# Mutating an antibody Fv against a CutA-like protein from Fokinia

The target was a CutA-like periplasmic cation tolerance protein from Fokinia, possibly a single domain of it. Its site comprised two helical stretches, mixing charged and nonpolar side chains, and an adjoining loop.

Target sequence: MISIIYTTFQTTHDAKEIAMKILHEKLAFCVNLIPGAQSFYLSEGKMQNIEEVVLLIKTVEKCEDNLMKFISVHHPYDIPFIAKIASIPKDKCNDLYVNWLQTSEQHNFS

Starting antibody: VH: QVQLVQSGAEVKKPGSSVKVSCKASGGFGPGDPVTISWVRQAPGQGLEWMGGIFVKLGSANYAQKFQGRVTITADESTSTAYMELSSLRSEDTAVYYCARDEPRGFFDVWGQGTTVTVSS VL: DIQMTQSPSSVSTSVGDRVTITCRASQDSYNALAWYQQKPGKAPKLLIYDADKLHSGVPSRFSGSGSGTDFTLTISTLQPEDFATYYCQQYLRRRYTFGGGTKVDIK

All structures and binding outcomes here were computed, not measured. Numbering is sequential along each chain. Antibody residues are labelled heavy or light, and all others belong to the target.

## Round 1: asparagine in place of heavy Phe54

Predicted engagement of the target waned sharply. In CDR-H2, heavy Phe54 had rested against Glu17, Met20 and Lys21. The variant could not be placed reliably, but a small amide probably covered the methionine and its neighbours' aliphatic stems poorly.

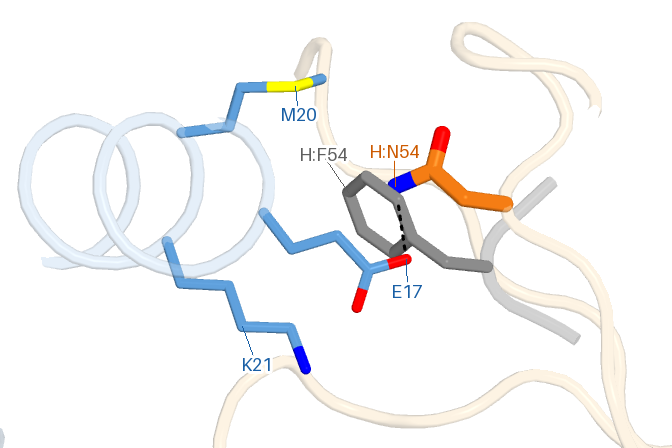
Asparagine in place of heavy Phe54 near Glu17, Met20 and Lys21, with the old side chain gray, the new orange and target residues blue. These views use one predicted model apiece and draw its polar contacts as dashes; the text goes by what most predictions agree on, which may be fewer bonds.

## Round 2: tyrosine in place of heavy Phe54, alanine in place of heavy Gly105

Predicted affinity was far lower than for the best design so far. Heavy Gly105, in CDR-H3, had only grazed His74. Either the added hydroxyl or the added methyl might have caused crowding, but no dependable complex emerged to distinguish them.

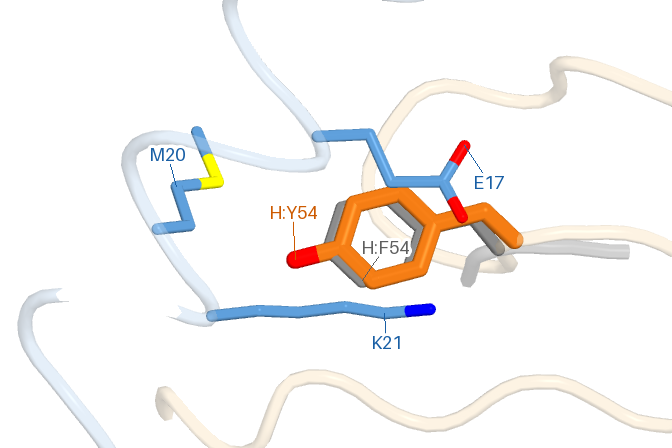
Tyrosine in place of heavy Phe54, with Glu17, Met20 and Lys21.

## Round 3: tyrosine in place of light Arg93

This left the antibody a much weaker predicted binder. In CDR-L3, the arginine had made a backbone-to-backbone hydrogen bond with Val73, lain against His75 and formed a salt bridge with Asp78. The variant's position was uncertain; a rigid, neutral ring may have suited this acidic loop badly.

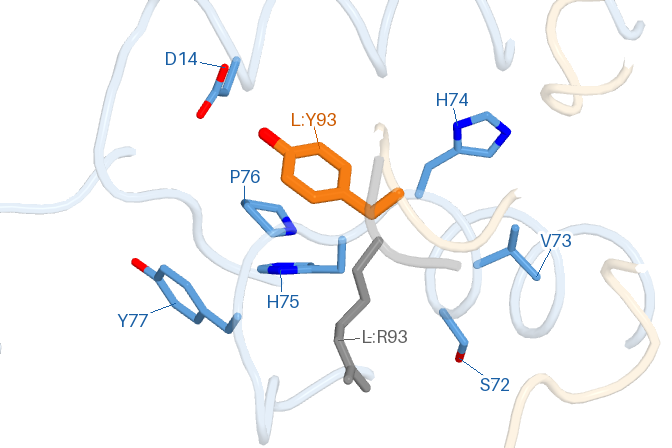
Tyrosine in place of light Arg93, with Asp14 and Ser72 through Tyr77.

## Round 4: glutamate in place of heavy Pro103

Predicted binding went down. This CDR-H3 proline had nestled against Lys21 and Glu25, with a backbone hydrogen bond to His74. No trustworthy arrangement was found for the variant, though repulsion from Glu25 was plausible, especially with heavy Glu102 already nearby.

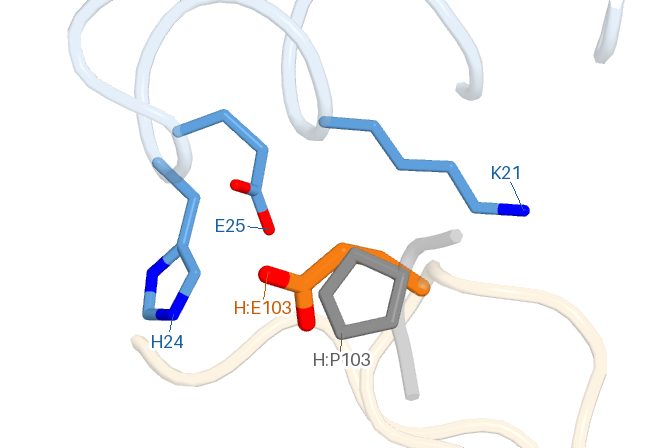
Glutamate in place of heavy Pro103, with Lys21, His24 and Glu25.

## Round 5: threonine in place of heavy Ser59, arginine in place of heavy Pro103

Binding was expected to persist about unchanged. The threonine, in CDR-H2, touched His13 as serine had. The arginine retained the proline's packing, reached His24 and formed a salt bridge with Glu25. Other contacts appeared, but heavy Arg104 lost its backbone hydrogen bond to His74, perhaps offsetting the gains. Neither mutation was kept.

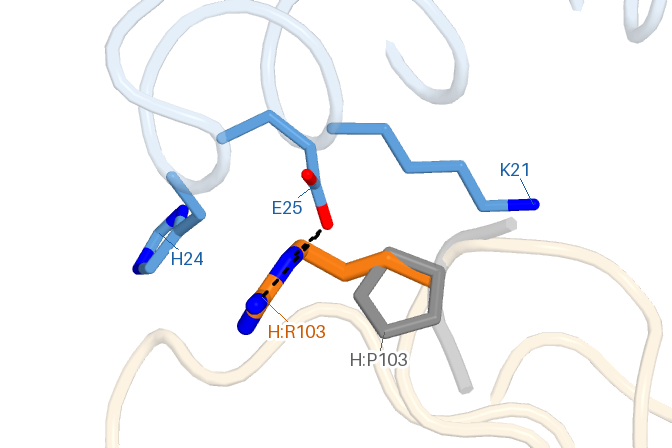
Arginine in place of heavy Pro103, with Lys21, His24 and Glu25.

## Round 6: aspartate in place of heavy Phe54

The best design so far remained much the better predicted binder. The variant had no credible docking. Aspartate removed the ring over Met20 and probably brought negative charge close to Glu17.

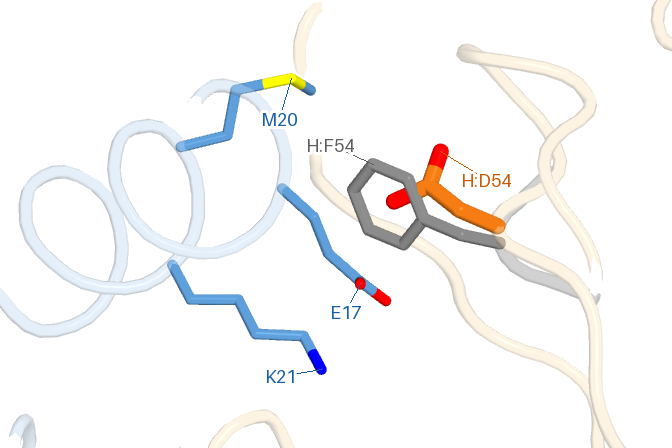
Aspartate in place of heavy Phe54, with Glu17, Met20 and Lys21.

## Round 7: tyrosine in place of heavy Arg104, proline in place of light Arg94

Modelled engagement waned steeply. Heavy Arg104 had hydrogen-bonded through its backbone to His74, and light Arg94 had formed salt bridges with Asp14 and Glu17. Removing positive charge near these acids was a likely cost, but the complex was too uncertain to blame either mutation alone.

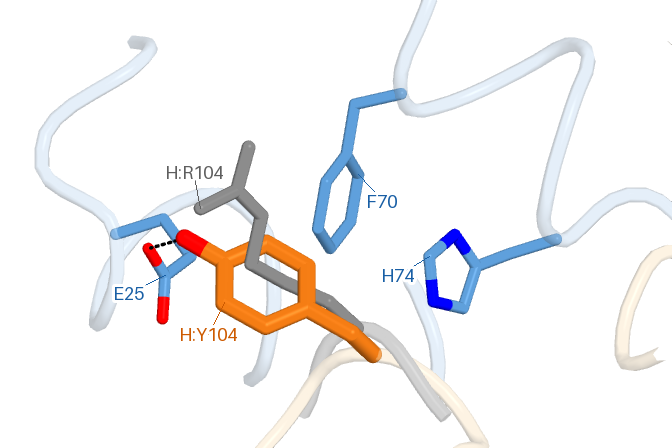
Tyrosine in place of heavy Arg104, with Glu25, Phe70 and His74.

## Round 8: aspartate in place of light Asn31, isoleucine in place of light Leu92

Predicted affinity was higher, and the pair became the best design so far. In CDR-L1, the asparagine had merely brushed Lys69, whereas aspartate formed a salt bridge with it. Isoleucine preserved the nonpolar contact with Val73. Light Tyr30 settled against Ser72 and Val73, although heavy Pro103 lost its hydrogen bond to His74. The charge pair was a plausible contributor, but was not tested alone.

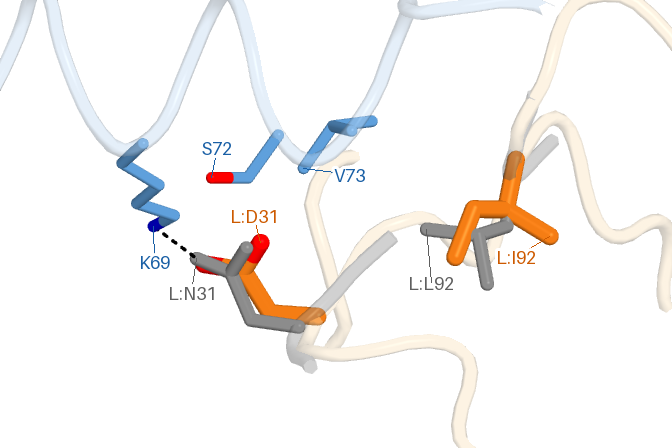
Isoleucine in place of light Leu92 and aspartate in place of light Asn31, with Lys69, Ser72 and Val73.

## Round 9: lysine in place of light Arg94

This left an equally good predicted binder and was not adopted. Lysine preserved the salt bridges to Asp14 and Glu17 without the arginine's packing against them, suggesting that charge mattered more than shape here.

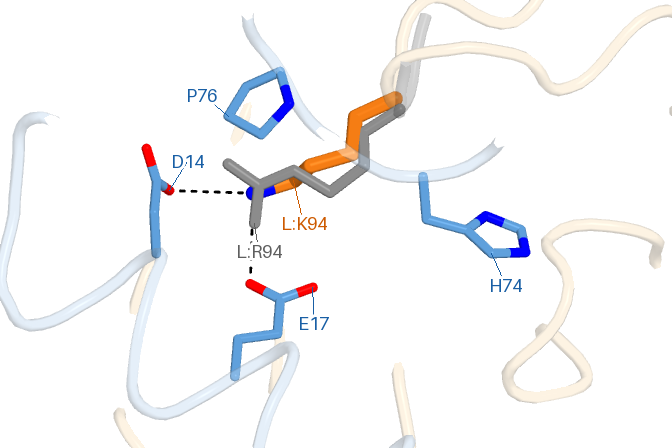
Lysine in place of light Arg94, with Asp14, Glu17, His74 and Pro76.

## Round 10: glycine in place of heavy Leu57

Computed binding stayed put, and the leucine was retained. Its CDR-H2 contacts with Lys16 and Met20 gave way to a backbone hydrogen bond from glycine to His13. Heavy Pro33 reached Met20 and heavy Thr35 hydrogen-bonded to Lys21, which may have compensated.

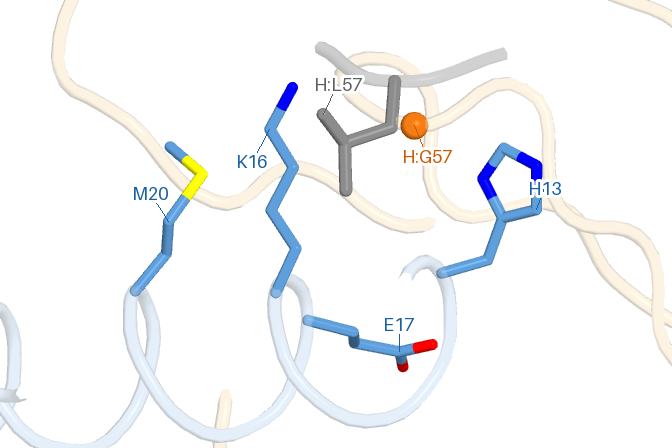
Glycine in place of heavy Leu57, with His13, Lys16, Glu17 and Met20.

## Round 11: serine in place of heavy Phe54

Binding was expected to weaken. Serine only skimmed His13 and Glu17, giving up the ring's contacts with Met20 and Lys21, and light Arg94 no longer lay against Glu17. Serine seemed too small to fill the space.

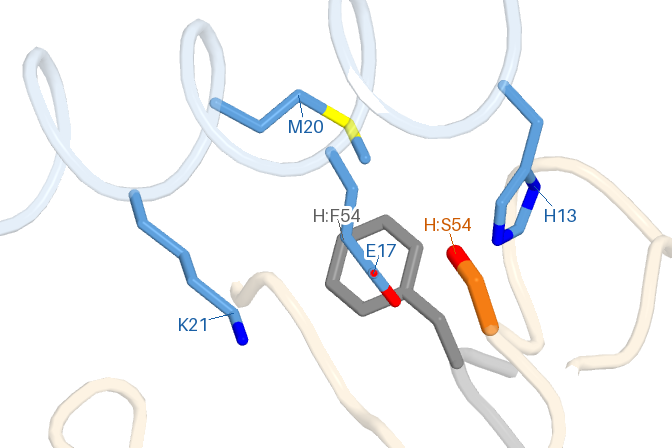
Serine in place of heavy Phe54, with His13, Glu17, Met20 and Lys21.

## Round 12: leucine in place of heavy Asp32, valine in place of heavy Phe54

The best design so far was predicted to bind far better than this variant, whose placement was unresolved. Heavy Asp32, in CDR-H1, had hardly met His24. Valine, though nonpolar, may have lacked the ring's reach, but the leucine could also have contributed.

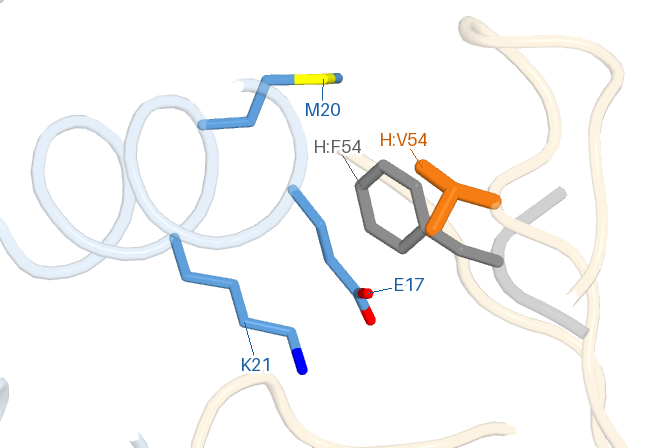
Valine in place of heavy Phe54, with Glu17, Met20 and Lys21.

## Round 13: valine in place of heavy Pro33, lysine in place of light Arg93

Predicted engagement intensified, and both mutations were carried forward. In CDR-H1, valine kept the proline's contacts with Lys21 and His24 and added nonpolar Met20. Light Arg93 by then held only its backbone bond to Val73. Lysine kept that bond, lay against Asp78 and hydrogen-bonded to its backbone. Either mutation could have supplied the gain.

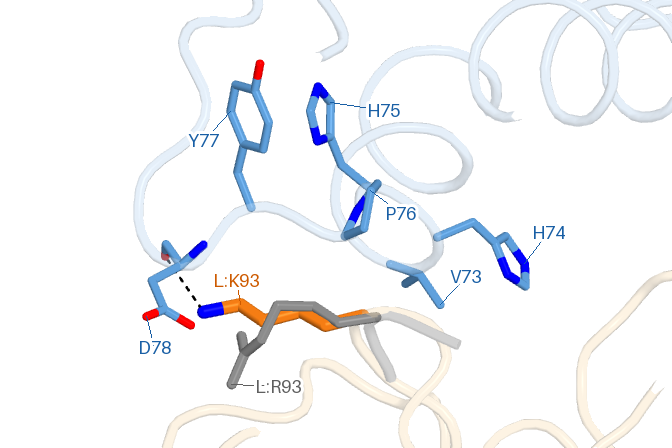
Lysine in place of light Arg93, with Val73 through Asp78.

## Round 14: proline in place of light Tyr91

Predicted affinity was higher, giving a new best design so far. Both tyrosine and proline made only glancing contact with Val73 and His74, so direct contacts did not explain it. Light Tyr30 reached Lys69, however, and light Lys93 hydrogen-bonded to the Tyr77 backbone. Proline may have helped indirectly by shaping CDR-L3.

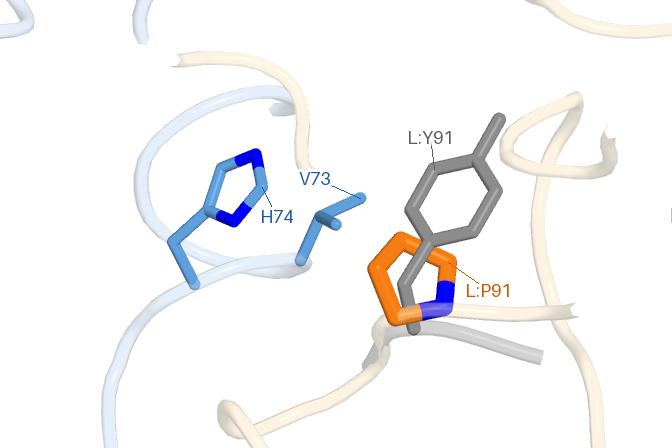
Proline in place of light Tyr91, with Val73 and His74.

## Round 15: threonine in place of heavy Ser59, glutamine in place of light His55

The pair left a comparable predicted binder and was set aside. Threonine again matched serine against His13, while neither residue at light position 55, in CDR-L2, consistently met the target. Heavy Pro103 reached His24, but heavy Glu102 approached the like-charged Glu25.

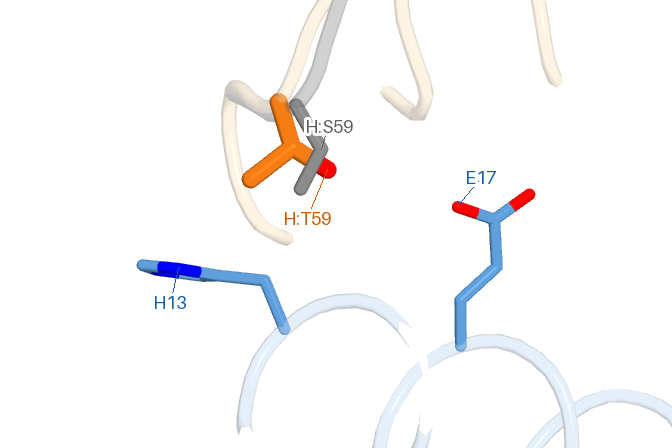
Threonine in place of heavy Ser59, with His13 and Glu17.

## Round 16: isoleucine in place of heavy Val34, methionine in place of heavy Phe107

Modelled binding held level, and neither mutation was kept. These CDR-H1 and CDR-H3 positions had no lasting target contact before or after. Heavy Leu57 reached His13 and heavy Pro103 reached His24, while heavy Glu102 again neared Glu25.

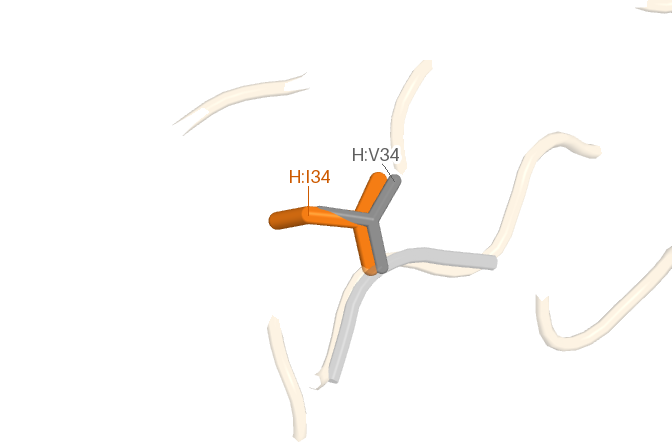
Isoleucine in place of heavy Val34, with no target residue close enough to draw.

## Round 17: valine in place of heavy Pro103, asparagine in place of light Asp31

Binding was expected to weaken, and the pair was dropped. Valine preserved the contacts with Lys21 and Glu25, but asparagine gave up the Lys69 salt bridge. Heavy Val33 also lost Met20, and light Lys93 its bond to Tyr77. The result fitted a useful role for the aspartate without isolating it.

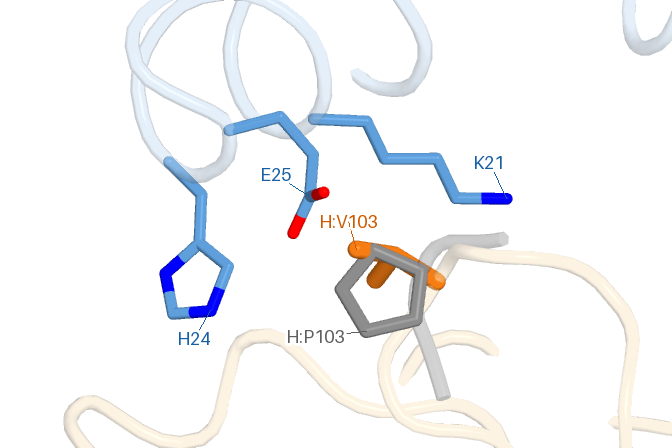
Valine in place of heavy Pro103, with Lys21, His24 and Glu25.

## The resulting design

The best design overall came from round 14 and carried heavy Val33 with light Asp31, Pro91, Ile92 and Lys93. It was predicted to bind far better than the starting antibody, with a confidently modelled interface.

Final antibody: VH: QVQLVQSGAEVKKPGSSVKVSCKASGGFGPGDVVTISWVRQAPGQGLEWMGGIFVKLGSANYAQKFQGRVTITADESTSTAYMELSSLRSEDTAVYYCARDEPRGFFDVWGQGTTVTVSS VL: DIQMTQSPSSVSTSVGDRVTITCRASQDSYDALAWYQQKPGKAPKLLIYDADKLHSGVPSRFSGSGSGTDFTLTISTLQPEDFATYYCQQPIKRRYTFGGGTKVDIK

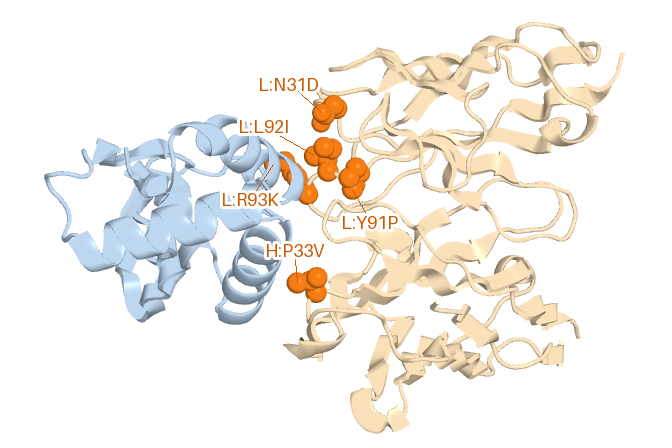
The whole final complex, with the target pale blue, the antibody pale orange and side chains that differ from the start as orange spheres.

## What the predictions favored

On the heavy side, the predictions favored nonpolar cover around Met20 and Lys21, led by heavy Phe54 and supported by heavy Val33 and Pro103. Heavy positions 57 and 59 appeared more forgiving.

On the light side, they favored light Tyr30, Ala32 and Ile92 around Val73, a flexible lysine at light position 93 bonding to the target backbone, and proline at light position 91. Charges were matched locally: light Asp31 with Lys69, arginine or lysine at light position 94 with Asp14 and Glu17, light Arg95 with Asp78, and heavy Arg104 with Glu25.

The predictions argued against glutamate at heavy position 103, tyrosine at light position 93, and removing the heavy Arg104 and light Arg94 charges together. Most consistently, they argued against replacing heavy Phe54: every variant lacking it fared worse, although tyrosine and valine were tried only alongside other mutations.